Our target was a DUF465 domain-containing protein from a Myxococcota bacterium, and the sequence we used may be only one domain of it.

Target sequence: MSELLKSELEEKLQVLKIEHQALDKRLIELEKHLSMTTEEQMEAARLKKQKLRKKDEMSIIKDKLKQIEPES

The binder was a nanobody, a single antibody domain that grips its partner mostly through three loops, CDR1, CDR2 and CDR3. Both chains were numbered straight along the sequence shown.

Starting binder: QVQLVETGGGLVQTGGSLRLSCKASGRFVYYLVYGWFRQAPGKERDFVAKISSSSGSTTYADSVKGRFTISRDNASNMVYLLMNNLKPEDTAVYYCAASLIDSDDTILDRYYDYWGQGTQVTVSS

Folding the sequences together gives this model.
């Protein structure tokens, strides 16, 4: 694998980490409410789904990086 | 670590056109959602339009659909808002903003972590 491909995967992984953190931050802010409205509950559900998708994408990238680390 | 600088505001007559520009610089600029918001005196800050850097997908507030166009030049990291058929109610300070979250809820200003300082648009009758 080329060093350029490894660098691109590492950058994407770092972007996924900060996106996941931003989603988590927004979710935490919503959950500070003692009682969420119906719209806030729906927003929280959408954020949880997006967080899960970002975590799954990170796992895929981590697995790809493991496959090329012995070659560098 | 993202900096946003708006230009292109000014005074324009009703029915006129104006193009706002936003220069984005910093880390991860190719992965952000960019939005335009506006705030008239004494009013809340309202969503105008957004564009996803990764998908190119756009969303507009109902009040500007068909009149405003958001676009992005990936090479220069410029975000544009072309405003046609301007009306006095479009008078506001226009803000460029950026978000790490690309969702249907990214029409809410609390989803945007990075903001420009704003540019005044005044539409005379």
């Amino acid at each position: 694998m080329s060093e350029l491909l490894k660098s691109e995967l590492e950058e994407k992984l770092q972007v996924l980490k900060i996106e996941h953190q931003a989603l988590d931050k927004r979710l935490i802010e919503l959950e500070k409410h003692l009682s969420m409205t119906t719209e806030e509950q729906m927003e929280a559900a959408r954020l949880k789904k997006q967080k899960l998708r970002k975590k799954d994408e990170m796992s895929i990238i981590k697995d790809k990086l493991k496959q090329i680390e012995p070659e560098s | 670590q993202v900096q946003l600088v708006e230009t292109g505001g000014g005074l324009v007559q009703t029915g006129g056109s104006l193009r706002l520009s936003c220069k984005a610089s910093g880390r991860f600029v190719y992965y952000l959602v960019y939005g335009w918001f506006r705030q008239a005196p004494g009013k809340e800050r309202d969503f105008v339009a957004k564009i996803s850097s990764s998908s190119g997908s756009t969303t507009y507030a109902d009040s500007v659909k068909g009149r405003f166009t958001i676009s992005r030049d990936n090479a220069s990291n410029m975000v544009y808002l072309l405003m046609n058929n301007l009306k006095p109610e479009d008078t506001a300070v226009y803000y460029c903003a950026a978000s790490l979250i690309d969702s249907d809820d990214t029409i809410l200003d609390r989803y945007y972590d990075y903001w420009g300082q704003g540019t005044q648009v005044t539409v005379s009758s």

Every structure and every outcome I describe was computed by a prediction model, and none has been tested at the bench.

The site lay on helical parts of the target. One stretch, Glu11 to Arg26, offered a greasy strip of Val15, Ile18, Ala22 and Leu23 with charged and polar neighbors. The other, Glu43 to Gln50, added Arg46 and Leu47. In the starting model, the binder's CDR1 met the first stretch through Phe28 and Tyr31. CDR3 spanned both, using Leu100, Ile101, Asp102, Asp105, Arg110 and Tyr111.

## Tyr31 and Tyr111

The first mutant carried Tyr31→Asn in CDR1 and Tyr111→Trp in CDR3. Tyr31 had hydrogen-bonded to target Glu11 and rested against Val15. Tyr111 had touched Arg26, Glu43 and Leu47, with a hydrogen bond to Glu43.

There was reason to expect that the two swaps together made binding to the target much weaker, so the starting design stayed the current lead. The model gave no trustworthy placement, so new contacts could not be read. One possible reason is that asparagine, smaller and without a ring, covered Val15 less well.

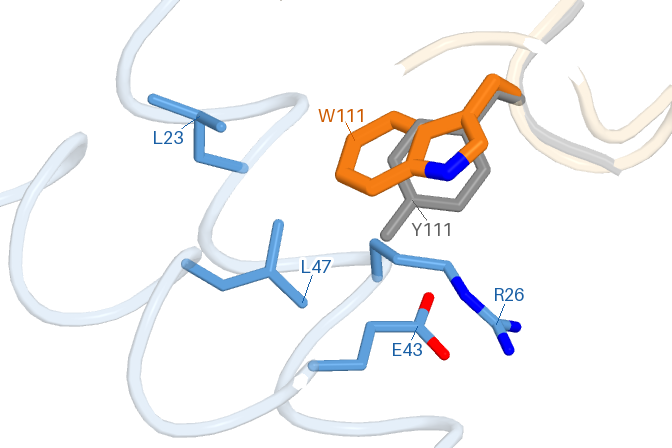
Tyr111→Trp laid onto the earlier design's pose, near target Leu23, Arg26, Glu43 and Leu47 (old side chain gray, new one orange, target residues blue). These views use one predicted model apiece and draw its polar contacts as dashes; the text goes by what most predictions agree on, which may be fewer bonds.

## Leu100 and Arg110

Next came Leu100→Met and Arg110→Tyr, both in CDR3. Leu100 had sat against target Ile18 and Ala22. Arg110 had formed a salt bridge with Glu43 while lying close to Arg26, a like charge.

In comparison to the current lead, the binder carrying both swaps showed a large predicted loss of affinity for the target, and it was dropped. Again the pose was too uncertain to read. Tyrosine has no positive charge to pair with Glu43, which may have contributed.

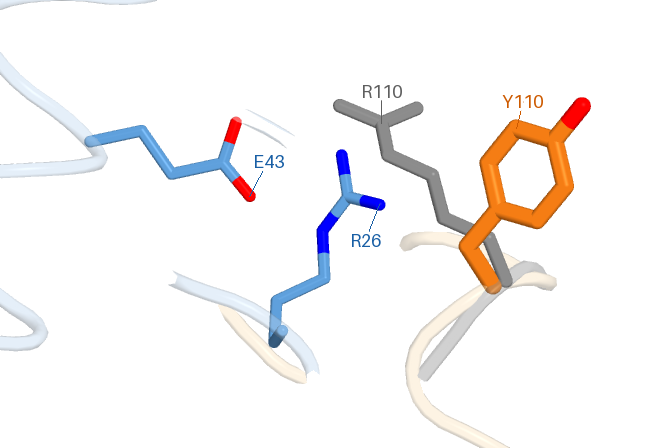
Arg110→Tyr laid onto the earlier design's pose, near target Arg26 and Glu43.

## Arg27 and Leu100

This mutant paired Arg27→Leu in CDR1 with Leu100→Phe in CDR3. Arg27 had no steady contact with the target, while Leu100 still covered Ile18 and Ala22.

In the double variant, recognition of the target was predicted to be poorer, a plain loss though not an extreme one. The lead was unchanged. No reliable pose came back. Phenylalanine is greasy like leucine but bulkier, so it may have fitted less easily; losing Arg27's charge could equally have mattered.

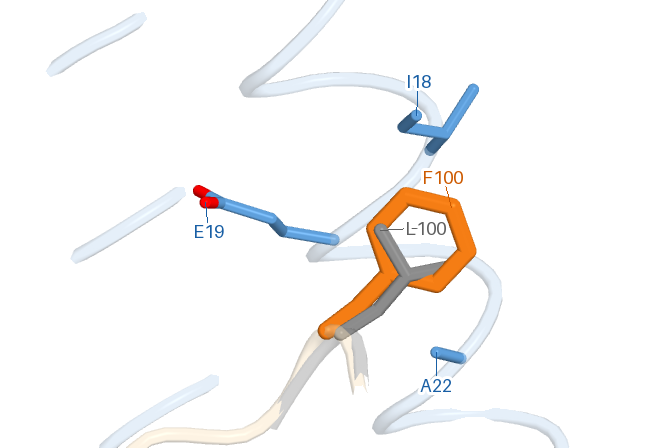
Leu100→Phe laid onto the earlier design's pose, near target Ile18, Glu19 and Ala22.

## Asp104 and Asp113

Here the swaps were Asp104→Pro and Asp113→Glu, both in CDR3. Asp104 had made no steady contact, and Asp113 had only grazed target Lys25.

With both applied, contact with the target was predicted to strengthen, and this mutant became the current lead. Pro104 now lay against target Arg46, while Glu113 lightly touched Ala22 instead of Lys25. The added Pro104 contact may have helped, but the pair was never split, so neither swap can claim the gain.

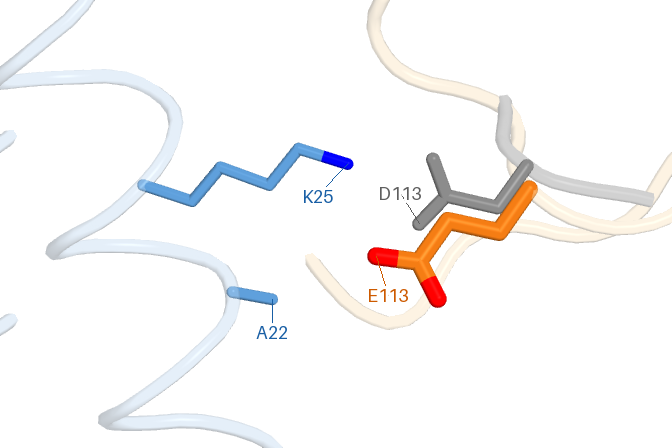
Asp113→Glu near target Ala22 and Lys25.

## Tyr30 and Pro104

From the new lead, Tyr30→Arg in CDR1 was combined with Pro104→Asp, which restored the original residue at 104. Tyr30 had no steady contact; Pro104 touched Arg46.

Under these swaps, the interface with the target was expected to become neither stronger nor weaker, and the lead was kept. Arg30 formed a salt bridge with target Glu11, and neighboring Tyr31 gained a hydrogen bond and closer contact with the same residue. Asp104 lost the touch on Arg46. The opposite charges of Arg30 and Glu11 may have offset that loss, or both effects may have been small.

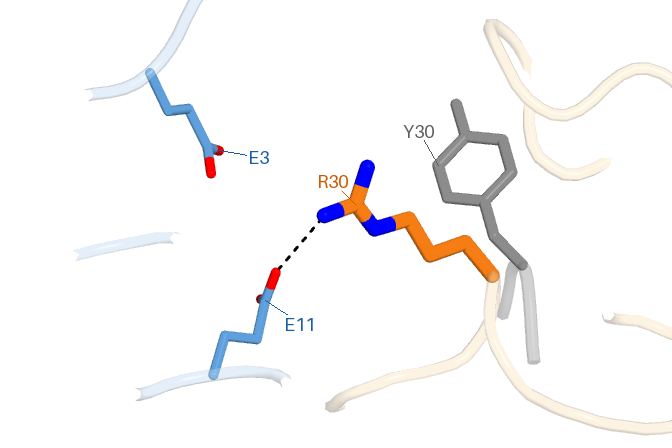
Tyr30→Arg near target Glu3 and Glu11.

## Leu100 alone

This mutant had a single swap, Leu100→Arg. Leu100 still rested on target Ile18 and Ala22.

Leu100→Arg rendered the binder more potent at binding the target, according to the prediction, and it became the current lead. Arg100 kept the contacts with Ile18 and Ala22, and Tyr31 gained a hydrogen bond to Glu11. With only one change made, the gain belonged to this swap. Arginine's long carbon chain can cover greasy residues while its charged end stays near water, which may be why it suited the spot.

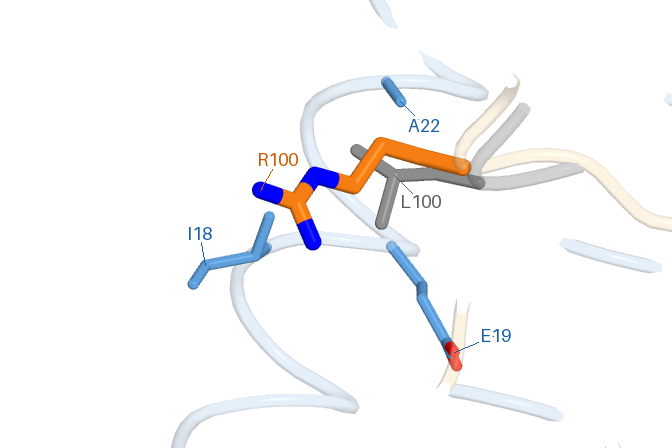
Leu100→Arg near target Ile18, Glu19 and Ala22.

## Asp102 and Ser103

The next swaps were Asp102→His and Ser103→Tyr, side by side in CDR3. Asp102 had reached target Gln50 with a hydrogen bond from its backbone, not its side chain. Ser103 had made only slight contact with Gln50.

There was reason to expect that this pair made binding to the target much weaker, and the lead stood. No dependable pose emerged. Two much larger side chains may have disturbed this part of the loop, though the contacts cannot confirm it.

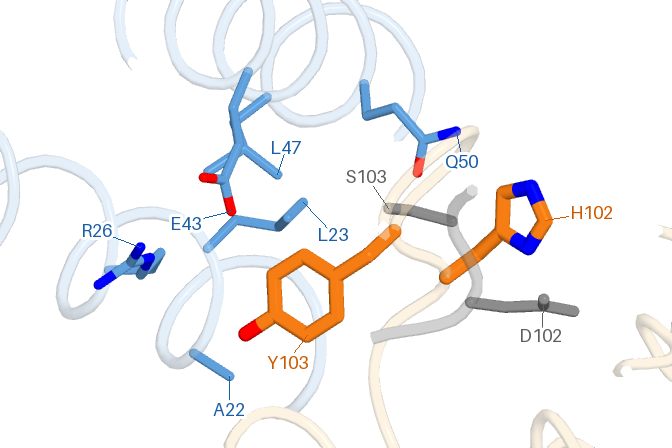
Asp102→His and Ser103→Tyr near target Ala22, Leu23, Arg26, Glu43, Leu47 and Gln50.

## Arg100 and Ser103

This time Arg100→Lys went with Ser103→Leu. Arg100 covered target Ile18 and Ala22; Ser103 lightly touched Gln50.

In comparison to the current lead, the binder carrying both swaps showed a large predicted loss of affinity for the target, and it was set aside. Yet its contacts looked respectable: Lys100 made a salt bridge with Glu11, and Leu103 lay against Glu19, Ala22 and Leu23. The binder had, however, settled into a different pose. New contacts may simply not have repaid what the old arrangement supplied.

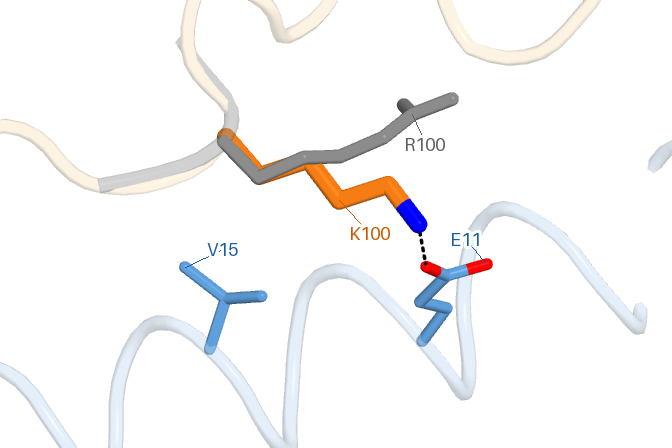
Arg100→Lys, with the old binder laid onto the new pose, near target Glu11 and Val15.

## Phe28 and Ser55

Phe28→Tyr in CDR1 was joined by Ser55→Asp in CDR2. Phe28 lay across target Glu11, Gln14, Val15 and Ile18, while Ser55 had no steady contact.

In the double variant, recognition of the target was predicted to be intact, about equal to the lead, which was retained. Tyr28 kept all four contacts and Asp55 made none, though Arg27 lost a hydrogen bond to Gln14. Tyrosine retains the aromatic ring of phenylalanine, which probably explains why the contacts survived.

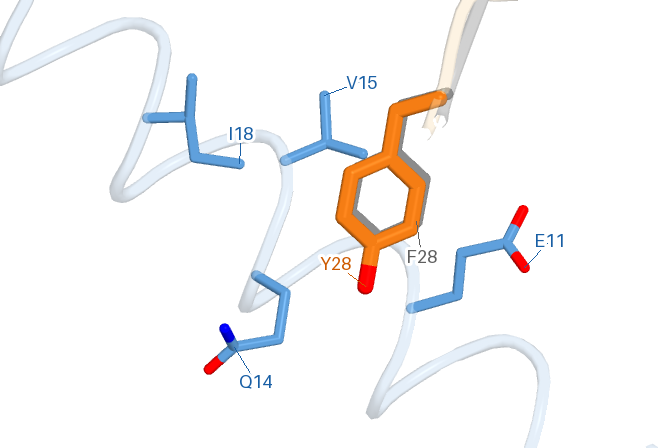
Phe28→Tyr near target Glu11, Gln14, Val15 and Ile18.

## Arg100 and Arg110

Arg100→Lys returned, now with Arg110→Tyr. Arg100 covered target Ile18 and Ala22; Arg110 held its salt bridge with Glu43, close to Arg26.

With both applied, contact with the target was predicted to weaken greatly, so the lead remained. The pose could not be trusted. As in the earlier Arg110→Tyr mutant, the positive partner for Glu43 was gone, a likely but unproven part of the trouble.

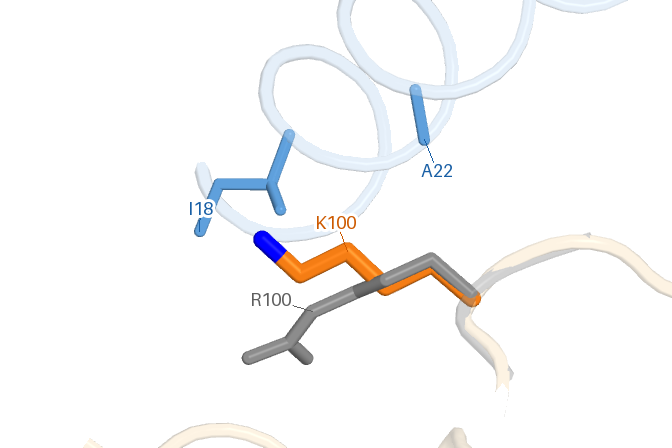
Arg100→Lys laid onto the earlier design's pose, near target Ile18 and Ala22.

## Phe28 and Arg100

Phe28→Tyr also came back, this time beside Arg100→His. Phe28 touched target Glu11, Gln14, Val15 and Ile18, and Arg100 touched Ile18 and Ala22.

Under these swaps, the interface with the target was expected to become stronger, and the mutant took over as the current lead. Tyr28 kept its contacts, and His100 reached Glu19 as well as Ile18 and Ala22. Arg27 again lost its hydrogen bond to Gln14. Histidine's ring can meet both greasy and polar neighbors, which may have helped, but the two swaps were not tested apart.

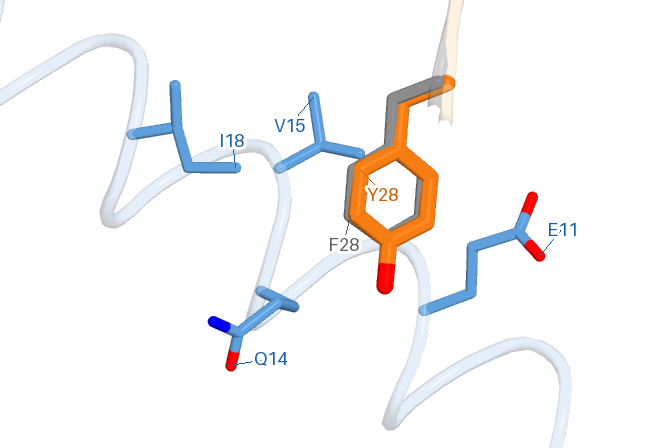
Phe28→Tyr near target Glu11, Gln14, Val15 and Ile18.

## Ser103 and Tyr111

Ser103→Thr and Tyr111→Phe were both modest in size. Ser103 grazed target Gln50. Tyr111 touched Arg26, Glu43 and Leu47 and hydrogen-bonded to Glu43.

Together they rendered the binder far less potent at binding the target, by prediction, and the lead held. Thr103 lightly touched Leu47 and Gln50. Phe111 kept Arg26 and Glu43 but lost Leu47 and the hydrogen bond, and Ile101 lost its contact with Arg26. Phenylalanine lacks tyrosine's hydroxyl, so it could not replace that bond, a plausible share of the loss.

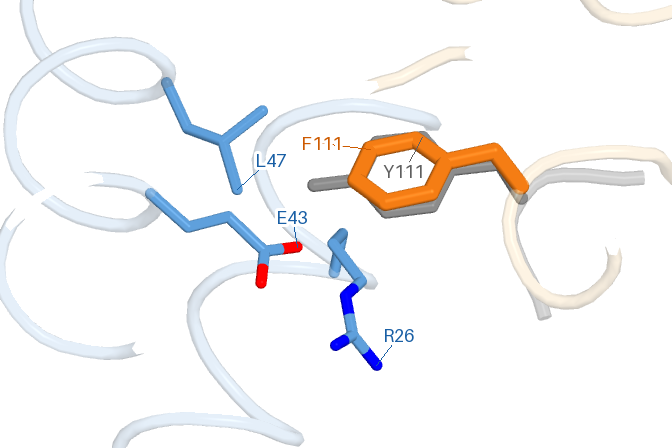
Tyr111→Phe near target Arg26, Glu43 and Leu47.

## Leu108 and Tyr111

Leu108→Tyr was paired with Tyr111→Trp. Leu108 had only brushed target Glu43, while Tyr111 made the contacts just described.

There was reason to expect that the pair made binding to the target much weaker, and the lead was kept. Trp111 actually preserved every listed contact of Tyr111, including the hydrogen bond to Glu43. Tyr108 touched nothing steadily, and Ile101 again lost Arg26. Those small losses hardly explain so large a drop; tryptophan's extra bulk may have strained the fit.

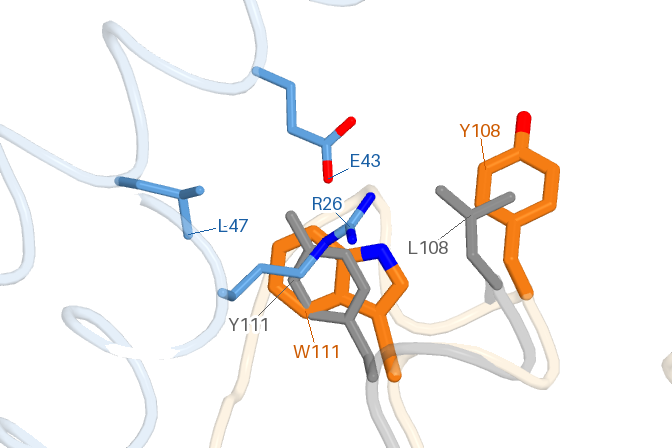
Tyr111→Trp and Leu108→Tyr near target Arg26, Glu43 and Leu47.

## Tyr28 and Asp105

Tyr28→Lys was combined with Asp105→Asn. Tyr28 covered target Glu11, Gln14, Val15 and Ile18. Asp105 formed a salt bridge with Arg46, despite sitting against the like-charged Glu43.

In comparison to the current lead, the binder carrying both swaps showed a large predicted loss of affinity for the target, and it went no further. The placement was unreliable. Lysine has no ring, and asparagine has no charge to offer Arg46; either lack could have hurt.

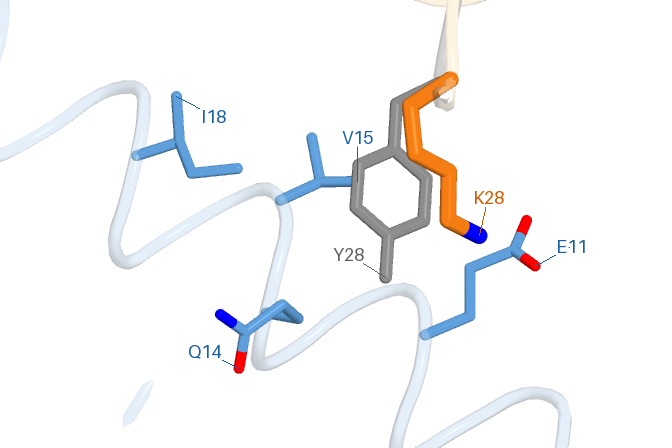
Tyr28→Lys laid onto the earlier design's pose, near target Glu11, Gln14, Val15 and Ile18.

## Tyr31 and Ile101

Here Tyr31→Leu met Ile101→Met. Tyr31 hydrogen-bonded to target Glu11 and touched Val15; Ile101 nestled against Ala22, Leu23 and Arg26.

In the double variant, recognition of the target was predicted to be much poorer, leaving the lead in place. No pose could be read with confidence. Leucine cannot make a side-chain hydrogen bond to Glu11, which may be part of the reason.

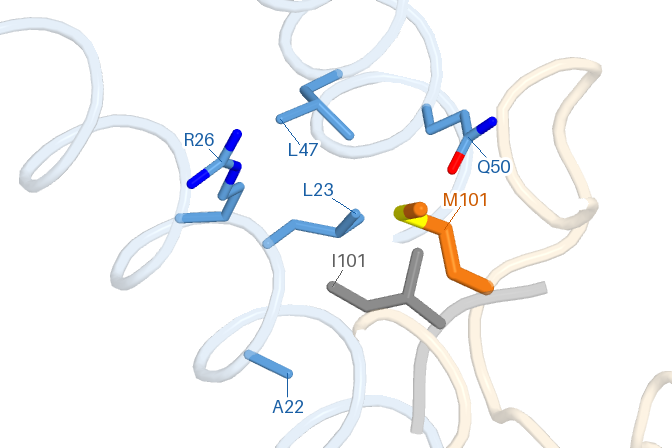
Ile101→Met near target Ala22, Leu23, Arg26, Leu47 and Gln50.

## Tyr31 and Ser103

Tyr31→Glu was joined by Ser103→Lys. Tyr31 still held target Glu11 and Val15, and Ser103 still skimmed Gln50.

With both applied, contact with the target was predicted to weaken greatly, and the lead was not replaced. The new pose was again uncertain. Glutamate would bring a negative charge toward the negative Glu11, a likely source of repulsion.

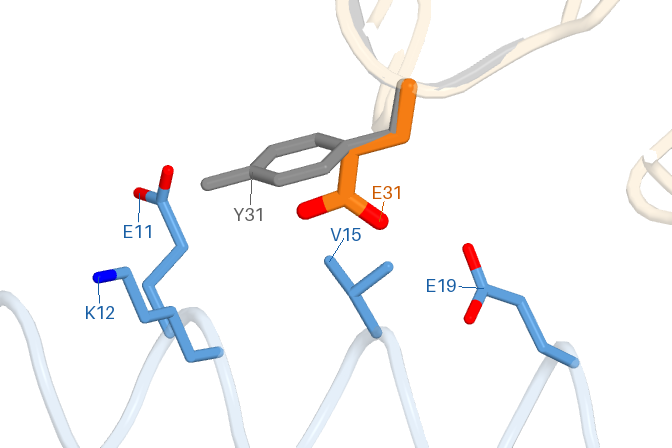
Tyr31→Glu laid onto the earlier design's pose, near target Glu11, Lys12, Val15 and Glu19.

## The final design

The overall best was the mutant that joined Phe28→Tyr with Arg100→His. Relative to the start, it carried Tyr28, His100, Pro104 and Glu113, and it was predicted to bind far better.

Final binder: QVQLVETGGGLVQTGGSLRLSCKASGRYVYYLVYGWFRQAPGKERDFVAKISSSSGSTTYADSVKGRFTISRDNASNMVYLLMNNLKPEDTAVYYCAASHIDSPDTILDRYYEYWGQGTQVTVSS

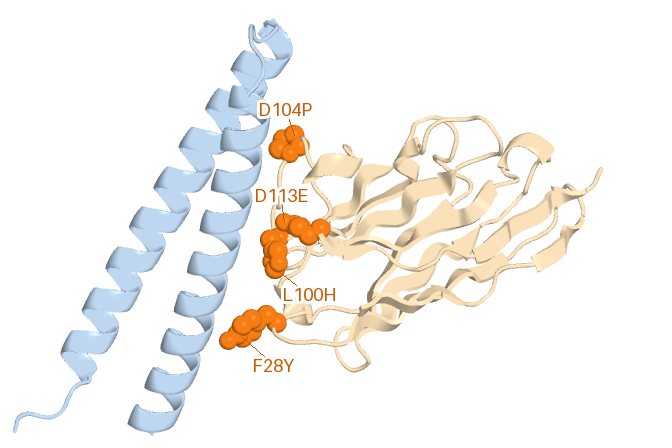
The whole final complex, target pale blue and binder pale orange, with the side chains that differ from the start as orange spheres.

## What this target wants

The predictions favored an aromatic residue at binder position 28, lying over target Glu11, Gln14, Val15 and Ile18; phenylalanine and tyrosine both served, while lysine appeared only in a losing pair. They favored tyrosine at 31, facing Glu11 and Val15. Asparagine, leucine and glutamate there all came with large losses, each beside another swap.

Position 100, over Ile18 and Ala22, was the most open to improvement. Arginine beat leucine on its own, and histidine did better still alongside Tyr28. Methionine, phenylalanine and lysine turned up only in losing pairs.

Farther along CDR3, the predictions favored keeping Ile101 against Ala22, Leu23 and Arg26, Asp102 with its backbone bond to Gln50, and Asp105 opposite Arg46, though each was tested only once and in company. Arg110, paired with Glu43, deserved the same care: tyrosine lost badly there twice. So did Tyr111, where neither phenylalanine nor tryptophan held up, even when tryptophan kept the contacts. Small Ser103 also seemed best left alone, since four different replacements all sat in losing pairs.

In short, the predictions favored rings and mixed-character side chains along the greasy strip, charges matched to Glu43 and Arg46, and no added negative charge near Glu11. Because nearly every swap traveled with another, the sensible next step would be to test these positions one at a time.